The target is a rhodanese-like domain-containing protein from Mollicutes, shown here as a sequence that may be one domain of the whole: MKNSIEISNEKFFELLDKGWQVIDVRDKYEYENFEKFLPSLNISYPEVLEDVKKKWPNLDAKLIFVCNHGNRSGLTARYLHKLGYFNVYVLDTGIAGL

The starting binder is an antibody Fv, its heavy chain called HC and its light chain LC, each numbered sequentially from its first residue: VH: QVQLQQSGAEVKKPGESLKISCKGSGYNFTKYFIGWVRQMPGKGLEWMGIIYLGFSFIRYSPSFQGQVTISADKSISTAYMQWSSLKASDTAMYYCARWSFYITLPSGGNPNPNSPIWGQGTMVTVSS VL: DIQMTQSPSTLSASVGDRVTITCRASQSTNGQTAWYQQKPGKAPKLLIYQATTLQSGVPSRFSGSESGTEFTLTISSLQPDDFATYYCQQQVGFRVTFGQGTKLEIK

Structure prediction before any mutation:
């Protein structure tokens, strides 16, 4: 049973094997110029917050948020959780820990 | 510079065991997957499975689950494929390849790391 | 596993021809597909990844496209070096499947 929204590297790979989508919440410059995980979709933290329901109309969307160290992705996942998205996680180590 | 060196060709009889190797050099072995691909004579490519060396993460093709064992020794940057009992139908070329389909090195460097780096292949012949 | 059904199995063409090789996935791949070229006695060479992205060093006459679960490799003007066997591939999750292959032969 899950105890938090932060997940380990091993759990991250397990969820990827089950088809969970990776959302990189860094800004475009960071995504284009620094180490990134692929496949992923880049939607910056401010952009995610603008219209969550338009991006993910189904509350059962299976999402893993990543950033450099987990800070922005953690904020994003907690925001979605408050909106009723309970299938959302954060890569605890961020991309830096992969 | 990045290389995968596979063990040499093997000639075996049905029922014998076999372990072939794939040794990586010139890169961080624990940051990538090693995938195994079979090609039977005159046939197409068949994916067999992968291993991630950063932690124990192995996935097999359903066709090969229970037929082979994939393993690694990260202290010597080497991945292995093992049969407990070979069949004549195991006669094939076996490639290992570095797969990086989930991790990308920083941009602005050398060519896209998503391109697999292939070993030279290990020909395995199983005949009575 | 996702099945990749590749067609045609053999394609005869002349230098300068436009050729298209098609692959259909049994379910959504979310763009996680690739195209490989293989010449006799050699390991496969990546041409296209993520359905449409051309690998560095691959000539621009190669292109990939996707529509739903259908994926195509197009060679806009066939060159002598392009006669080879081509494979589509998907890599959704940690599962990989190749198509059956298309042998592109000189007419």
């Amino acid at each position: 049973m899950k105890n938090s929204i932060e997940i380990s590297n091993e759990k991250f790979f397990e969820l990827l094997d089950k088809g969970w989508q990776v959302i990189d919440v860094r800004d475009k410059y960071e995504y284009e110029n620094f180490e990134k995980f692929l496949p992923s979709l880049n939607i910056s933290y401010p952009e995610v917050l603008e219209d969550v329901k338009k991006k993910w109309p189904n509350l059962d969307a299976k999402l893993i948020f990543v950033c450099n160290h987990g800070n922005r992705s953690g904020l994003t996942a907690r925001y979605l959780h408050k909106l009723g998205y309970f299938n959302v996680y954060v890569l605890d180590t961020g991309i830096a820990g992969l | 510079q990045v290389q995968l060196q596979q063990s040499g060709a093997e000639v075996k009889k049905p029922g014998e065991s076999l372990k072939i190797s794939c040794k990586g050099s010139g890169y961080n072995f624990t940051k990538y997957f090693i995938g195994w691909v079979r090609q039977m004579p005159g046939k197409g490519l068949e994916w067999m499975g992968i291993i991630y060396l950063g932690f124990s993460f192995i996935r097999y093709s359903p066709s090969f689950q229970g037929q082979v064992t994939i393993s690694a020794d990260k202290s010597i940057s080497t991945a292995y494929m093992q049969w407990s009992s070979l069949k004549a139908s195991d006669t094939a070329m076996y490639y290992c390849a570095r797969w990086s389909f989930y991790i990308t090195l920083p941009s602005g460097g050398n060519p896209n790391p998503n391109s697999p780096i292939w070993g030279q292949g290990t020909m395995v012949t199983v005949s009575s | 596993d996702i099945q990749m059904t590749q067609s045609p199995s053999t394609l005869s063409a002349s230098v300068g021809d436009r050729v298209t090789i098609t692959c259909r996935a049994s379910q959504s791949t979310n763009g996680q597909t690739a195209w490989y070229q293989q010449k006799p006695g050699k390991a496969p060479k990546l041409l296209i990844y993520q359905a449409t992205t051309l690998q560095s060093g691959v000539p621009s006459r190669f292109s990939g496209s996707e529509s739903g679960t259908e994926f195509t490799l197009t060679i806009s003007s066939l060159q002598p070096d392009d006669f080879a066997t081509y494979y589509c591939q998907q890599q959704v999750g940690f599962r990989v499947t190749f198509g059956q292959g298309t042998k592109l032969e000189i007419k």

Every structure, contact and binding effect described here was computed, and none was measured.

The first variant carried three mutations: HC Tyr52 to Asn in CDR-H2, and LC Phe94 to Met and LC Arg95 to Lys in CDR-L3. Predicted effect: unfavorable for binding, so the starting Fv remained the working design. There, HC Tyr52 lay against the target's Phe13, LC Phe94 covered target residues Phe13, Leu16 and Asp17, and LC Arg95 only grazed Asp17. The variant could not be placed reliably on the target, so its new contacts cannot be read. Two aromatic side chains were lost from around Phe13, which may have contributed, but the three mutations cannot be separated.

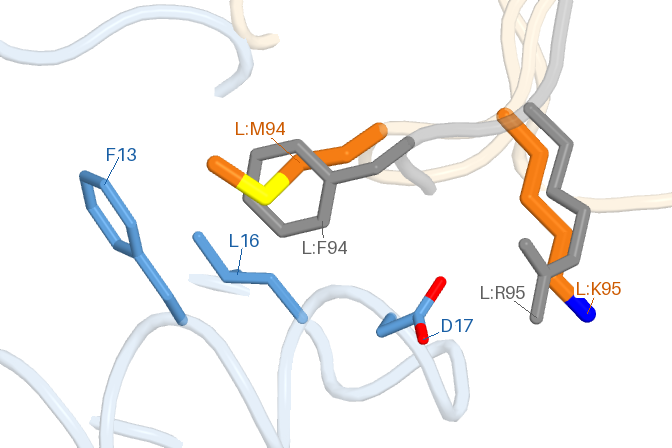
LC Phe94 to Met and LC Arg95 to Lys near target residues Phe13, Leu16 and Asp17, with the variant laid onto the earlier pose; old side chains are gray, new ones orange and target residues blue. Only one of the repeated predictions is pictured each time, with dashes for its possible hydrogen bonds; a bond that most other predictions lack is treated as absent in the text.

The next variant combined HC Gly54 to Lys in CDR-H2 with HC Tyr102 to Ile and HC Leu105 to Pro in CDR-H3. On this prediction, the three together would make binding stronger, and they were carried into the working design. HC Tyr102 had rested on the target's Phe37 alone; Ile102 reached Glu35, Lys36, Phe37 and Leu98. HC Leu105 had only brushed Glu35, whereas Pro105 sat against Phe34 and Glu35. Lys54, like the glycine before it, had no steady target contact. HC Lys31 lost its hydrogen bond to the backbone of Leu98, and LC Gln32 its contact with Pro39. The broader contact of CDR-H3 probably outweighed those losses, though no single mutation was isolated.

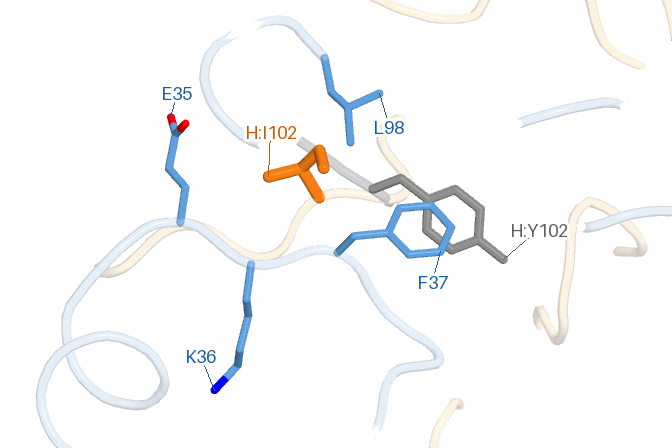
HC Tyr102 to Ile beside target residues Glu35, Lys36, Phe37 and Leu98, with the old binder laid onto the new pose.

Three more mutations followed: HC Phe55 to Leu in CDR-H2, and HC Ile103 to Tyr and HC Pro105 to Met in CDR-H3. The likely effect of this set was that binding got weaker, and the working design was kept. HC Phe55 had touched the target's Asn9 and Glu10; Leu55 kept only Asn9. Tyr103 preserved both the backbone hydrogen bond with Lys36 and the packing against Lys36 and Leu38. Met105 gave up Phe34 and Glu35 for a glancing touch on Glu32. The lost contact at positions 55 and 105 may account for the result, but the shares of the three are unknown.

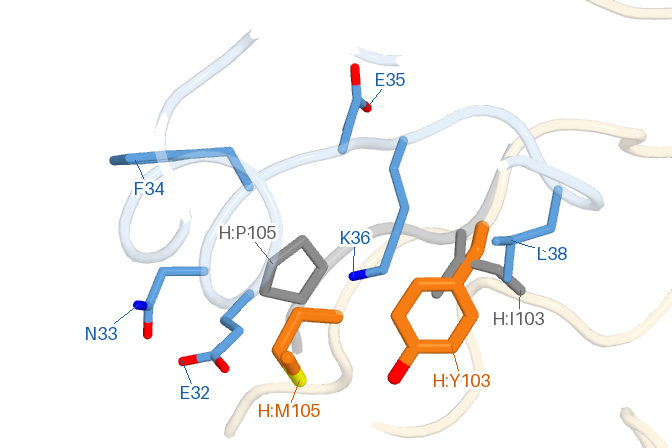
HC Ile103 to Tyr and HC Pro105 to Met, with target residues Glu32, Asn33, Phe34, Glu35, Lys36 and Leu38.

Another variant joined HC Lys31 to Leu in CDR-H1, HC Tyr52 to Trp in CDR-H2 and LC Gln32 to Val in CDR-L1. Predicted effect: unfavorable for binding; the working design did not change. HC Lys31 had lightly touched the target's Glu35 and Leu98, and Leu31 had no steady contact. Trp52 kept Phe13 and added Leu98, while HC Phe33 lost its own hold on Phe13. Val32 stayed against Leu38, as Gln32 had. One plausible factor was the loss of a positive charge near Glu35, but the larger aromatic at position 52 changed at the same time.

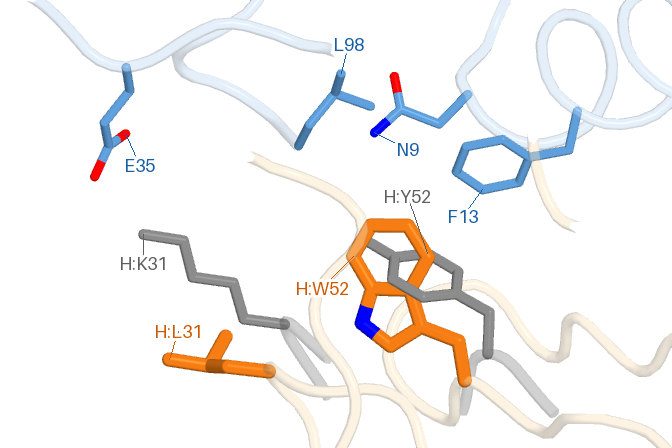
HC Tyr52 to Trp and HC Lys31 to Leu, with target residues Asn9, Phe13, Glu35 and Leu98.

HC Pro105 to Val in CDR-H3 was then tried with LC Gln32 to Met in CDR-L1 and LC Phe94 to Leu in CDR-L3. On this prediction, the combination would make binding weaker, and it was set aside. Val105 touched the target's Asn33 and Phe34, where Pro105 had held Phe34 and Glu35. Met32 rested on Leu38 just as Gln32 had. Leu94 kept Phe13 but lost Leu16, as might be expected of a smaller side chain. HC Phe101 gained Phe37, while HC Ile103 lost its packing on Lys36. The contacts showed a reshuffling and no single clear cause.

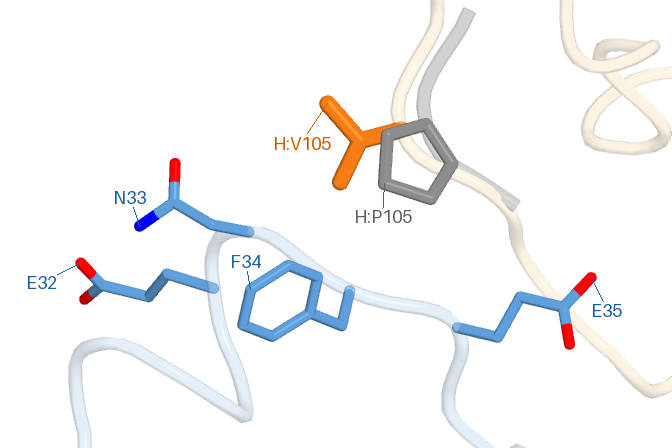
HC Pro105 to Val, with target residues Glu32, Asn33, Phe34 and Glu35.

A further variant brought together HC Tyr52 to Ile and HC Phe55 to Ser, both in CDR-H2, and LC Phe94 to Glu in CDR-L3. The likely effect was that binding got weaker, so the working design stood. Ile52 still packed on the target's Phe13. Ser55 merely skimmed Asn9, where Phe55 had covered Asn9 and Glu10. Glu94 still touched Phe13 but lost Leu16 and placed a negative charge close to Asp17. HC Arg59 also lost its contact with Asp17, although HC Lys54 gained a hydrogen bond to the backbone of Ala96. Repulsion between the like charges of Glu94 and Asp17 is a reasonable suspect, but not an isolated one.

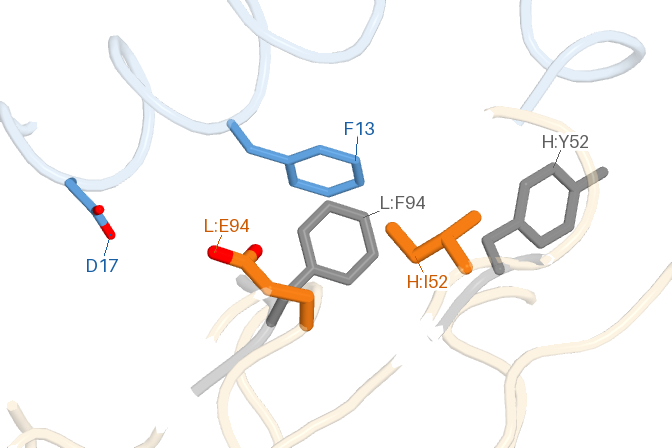
LC Phe94 to Glu and HC Tyr52 to Ile near target residues Phe13 and Asp17, with the old binder laid onto the new pose.

A single mutation came next, HC Phe101 to Val in CDR-H3. Predicted effect: favorable for binding, and Val101 joined the working design. Phe101 had made a backbone hydrogen bond with the target's Leu38; Val101 lost it and only skirted Phe13 and Phe37. HC Phe33, HC Arg59 and LC Phe94 each gave up a contact as well. In exchange, LC Asn30 formed a hydrogen bond to the backbone of Ser40, and LC Val92 settled on Pro39. The smaller side chain may have let the light chain sit closer, but the contact list alone does not explain the gain.

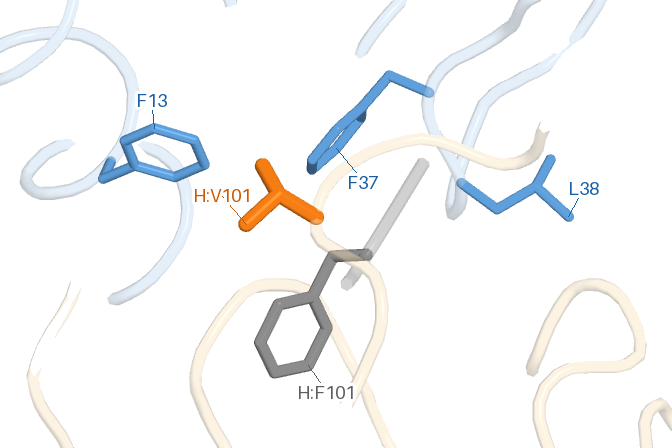
HC Phe101 to Val, with target residues Phe13, Phe37 and Leu38.

Three heavy-chain mutations were then combined: Tyr52 to Gln in CDR-H2, and Ile102 to Glu and Ile103 to Val in CDR-H3. On this prediction, they would make binding much weaker, and the working design was retained. In it, HC Ile102 packed on the target's Glu35, Lys36, Phe37 and Leu98, HC Ile103 held Lys36 through a backbone hydrogen bond and rested on Lys36 and Leu38, and HC Tyr52 barely met Leu98. The variant had no dependable placement, so its own contacts are unknown. A negative charge at position 102, near Glu35 and among hydrophobic neighbors, was probably unwelcome, though the other two mutations may have added to the loss.

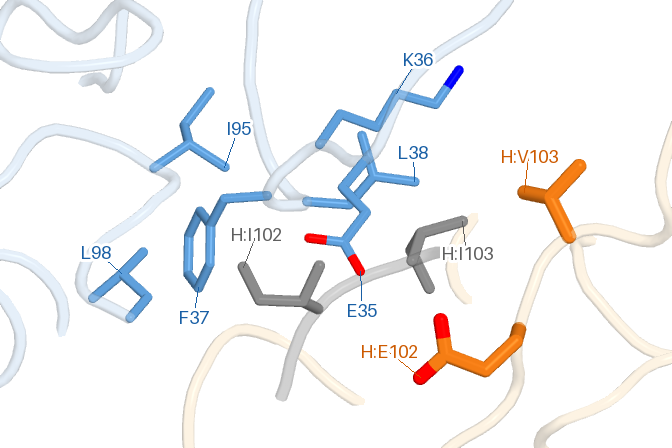
HC Ile103 to Val and HC Ile102 to Glu, with target residues Glu35, Lys36, Phe37, Leu38, Ile95 and Leu98, the variant laid onto the earlier pose.

LC Arg95 to Gly, in CDR-L3, was tested alone. The likely effect was that binding got much weaker, and Arg95 was kept. In the working design this arginine formed a salt bridge with the target's Asp17. Glycine has no side chain with which to replace it, and the variant could not be positioned with any certainty. Because nothing else was altered, the predicted loss belongs to this position, most simply through the missing positive charge opposite Asp17.

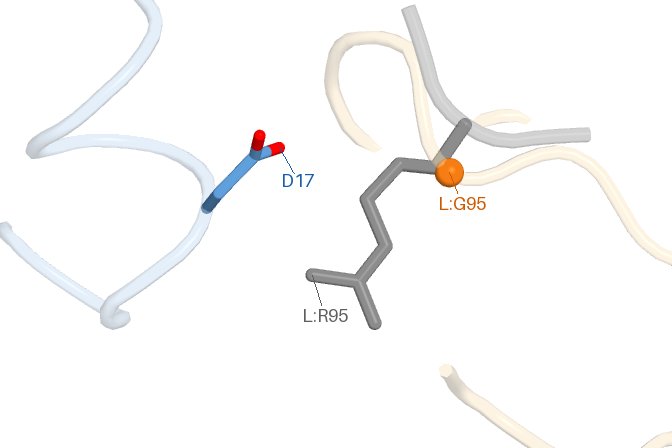
LC Arg95 to Gly beside target residue Asp17, with the variant laid onto the earlier pose.

HC Ile102 to Thr, in CDR-H3, was another single mutation. Predicted effect: strongly unfavorable for binding, and Ile102 stayed. Thr102 still touched the target's Glu35, Lys36, Phe37 and Leu98, and even added a hydrogen bond to Glu35. HC Thr104 and HC Pro105, however, both lost their packing on Glu35. The likeliest reason is that threonine, smaller and more polar than isoleucine, suited the hydrophobic part of this patch less well; the hydrogen bond did not make up for it.

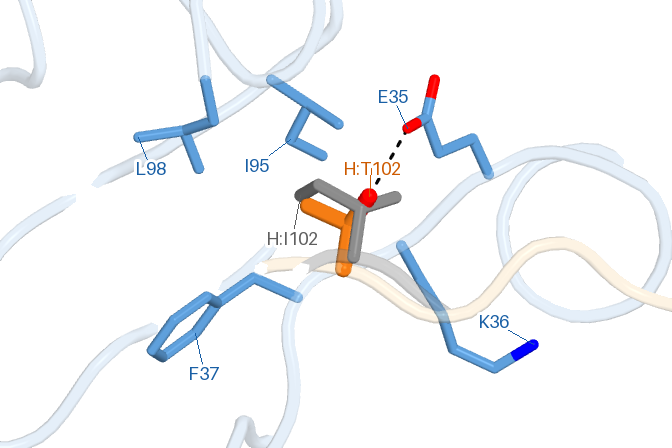
HC Ile102 to Thr, with target residues Glu35, Lys36, Phe37, Ile95 and Leu98.

HC Phe55 to Ile, in CDR-H2, was also made alone. On this prediction, it would make binding no different, and Phe55 remained in the working design. Phe55 had packed on the target's Asn9; Ile55 touched Asn9 and Glu10. HC Phe57 gained Glu14, while HC Ile103 lost its packing on Lys36. One hydrophobic side chain had replaced another, which may be why so little changed.

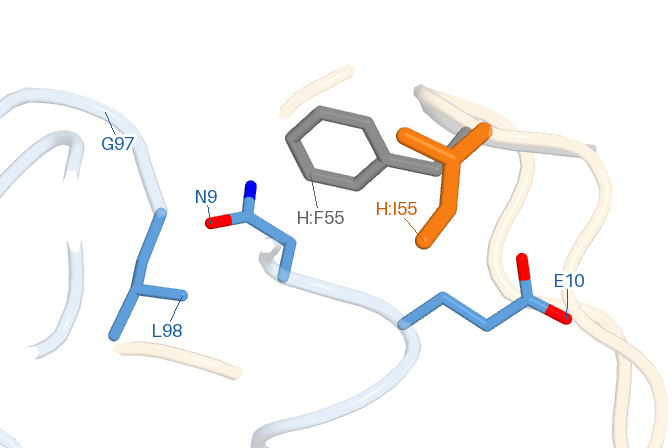
HC Phe55 to Ile in the Phe101-to-Val background, with target residues Asn9, Glu10, Gly97 and Leu98.

The same position was then changed from HC Phe55 to Thr. The likely effect was that binding got weaker, and the mutation was not adopted. Thr55 made no steady contact with the target, losing the packing on Asn9. HC Val101 gained Phe37, but HC Pro105 let go of Glu35 and LC Gln32 of Leu38. A small, polar side chain probably offered too little hydrophobic surface here.

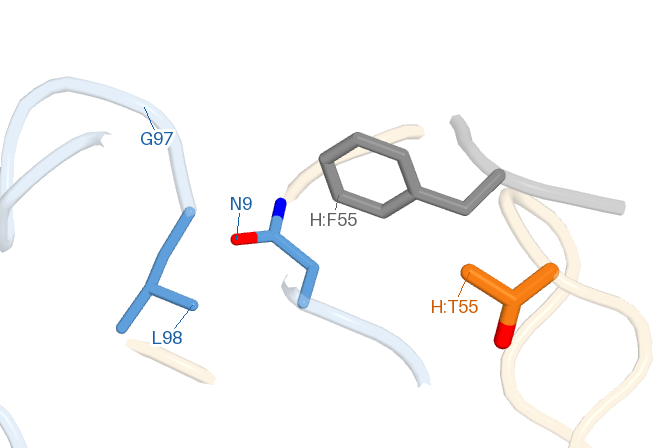
HC Phe55 to Thr, with target residues Asn9, Gly97 and Leu98.

HC Thr104 to His, in CDR-H3, was the only change in the next variant. Predicted effect: unfavorable for binding, leaving Thr104 in place. Both side chains packed on the target's Glu35, and a hydrogen bond to Glu35 was present before and after. The contacts therefore do not explain the difference.

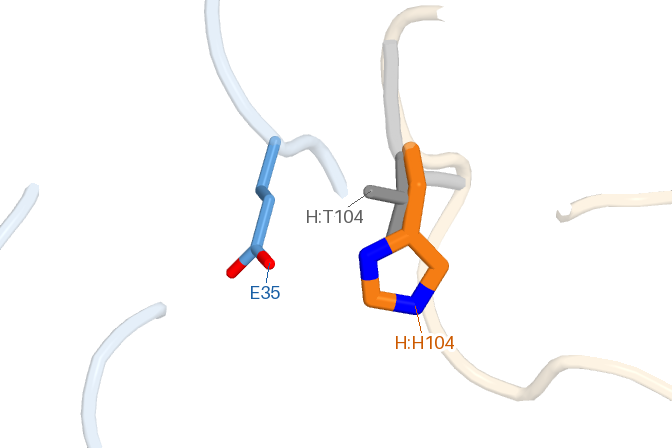
HC Thr104 to His beside target residue Glu35.

HC Phe55 to Ile returned in CDR-H2, now with LC Val92 to Asn and LC Phe94 to Val in CDR-L3. On this prediction, the trio would make binding stronger, and all three mutations entered the working design. Ile55 packed on the target's Glu10 where Phe55 had packed on Asn9. Asn92 stayed on Pro39 and Val94 on Phe13. HC Phe33 regained Phe13, and LC Gly93 formed a backbone hydrogen bond with Leu38. Against this, HC Lys31 lost a salt bridge with Glu35, and LC Asn30 its hydrogen bond to Ser40. Since Ile55 alone had been neutral, the gain probably came from the light-chain mutations or from the combination.

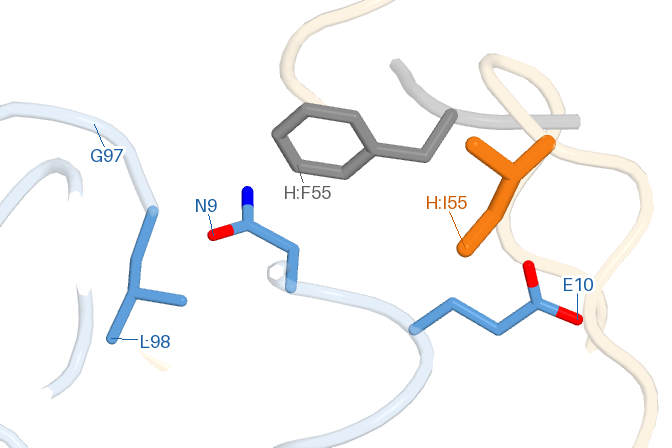
HC Phe55 to Ile, made together with two CDR-L3 mutations, with target residues Asn9, Glu10, Gly97 and Leu98.

From there, HC Phe33 to Met in CDR-H1, HC Thr104 to His in CDR-H3 and LC Asn92 to Phe in CDR-L3 were tried together. The likely effect was that binding got neither stronger nor weaker, and none was adopted. Met33 lost the target's Phe13, His104 kept Glu35 and added a hydrogen bond to it, and Phe92 held Pro39 while gaining Leu16. HC Tyr52 and HC Ile55 also lost their contacts, yet HC Lys54 now reached Leu98. Gains and losses may have offset each other.

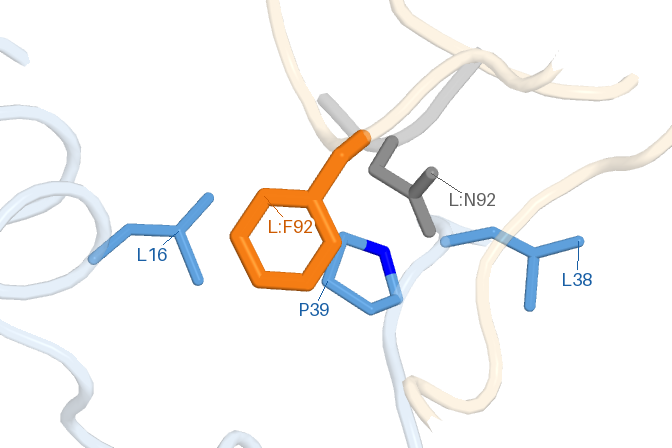
LC Asn92 to Phe, with target residues Leu16, Leu38 and Pro39.

Another heavy-chain variant combined Tyr32 to Phe in CDR-H1, Leu53 to Pro in CDR-H2 and Ser107 to Thr in CDR-H3. Predicted effect: neutral for binding, and the working design was unchanged. None of the three positions had a steady target contact before or after, which fits the flat result. Nearby, HC Pro105 gained Asn33 and HC Tyr52 lost Phe13.

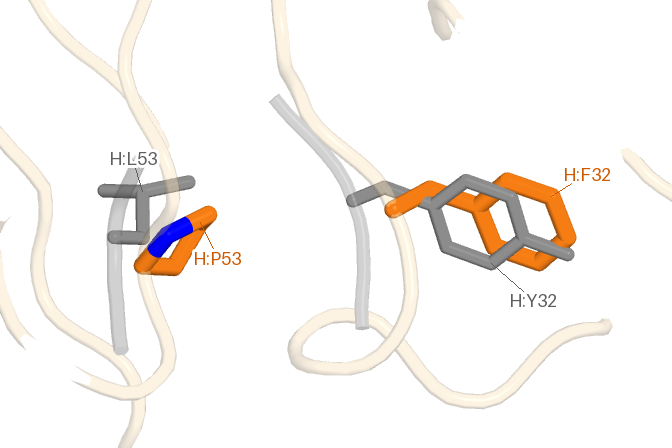
HC Tyr32 to Phe and HC Leu53 to Pro, with no target residue close enough to be drawn.

The best design overall was therefore the one holding HC Lys54, Ile55, Val101, Ile102 and Pro105 with LC Asn92 and Val94. It was predicted to bind far better than the starting Fv, though its modelled interface deserves only moderate confidence: VH: QVQLQQSGAEVKKPGESLKISCKGSGYNFTKYFIGWVRQMPGKGLEWMGIIYLKISFIRYSPSFQGQVTISADKSISTAYMQWSSLKASDTAMYYCARWSVIITPPSGGNPNPNSPIWGQGTMVTVSS VL: DIQMTQSPSTLSASVGDRVTITCRASQSTNGQTAWYQQKPGKAPKLLIYQATTLQSGVPSRFSGSESGTEFTLTISSLQPDDFATYYCQQQNGVRVTFGQGTKLEIK

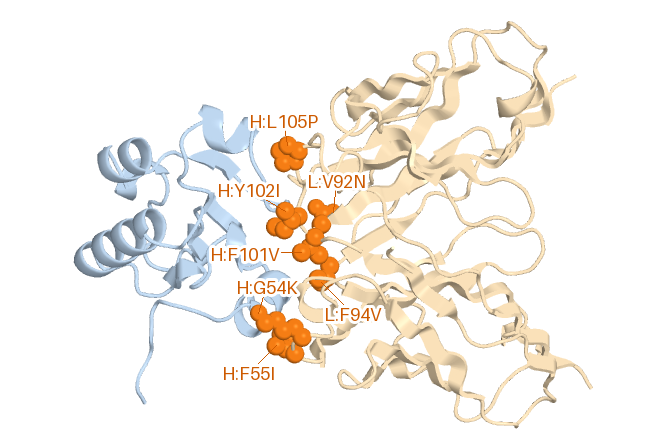
The whole complex, target in pale blue and binder in pale orange, with the side chains that differ from the start as orange spheres.

Taken together, the predictions favor a binder that meets this target at three places. The first is Asp17, which calls for a positive charge. LC Arg95 is the clearest case, since its loss alone was costly; HC Arg59 also pairs with Asp17 in the best design but was never varied. A negative charge nearby, as with LC Glu94, is best avoided, although that evidence came from a combination.

The second is the loop from Phe34 to Leu38, with neighboring Leu98. Here HC position 102 favors isoleucine: threonine alone was much worse, and glutamate failed badly in company. Proline at HC 105 was part of an improvement, and valine and methionine there appeared only in weaker combinations. Threonine at HC 104 was preferred to histidine when tested alone, but histidine was tolerated in a later trio. At HC 101, valine was favored over phenylalanine.

The third is the helix surface around Asn9, Glu10 and Phe13. HC position 55 wants a hydrophobic side chain, with phenylalanine and isoleucine about equal and threonine worse. HC Tyr52 touches Phe13, but its replacements were never tested alone. At LC 94, valine sufficed within a successful combination, so a large aromatic is not essential there.

The broader lesson is to match charge at Asp17, keep hydrophobic side chains at HC 55 and 102, and avoid polar substitutions at both, even when, as with Thr102, the contacts seem to survive.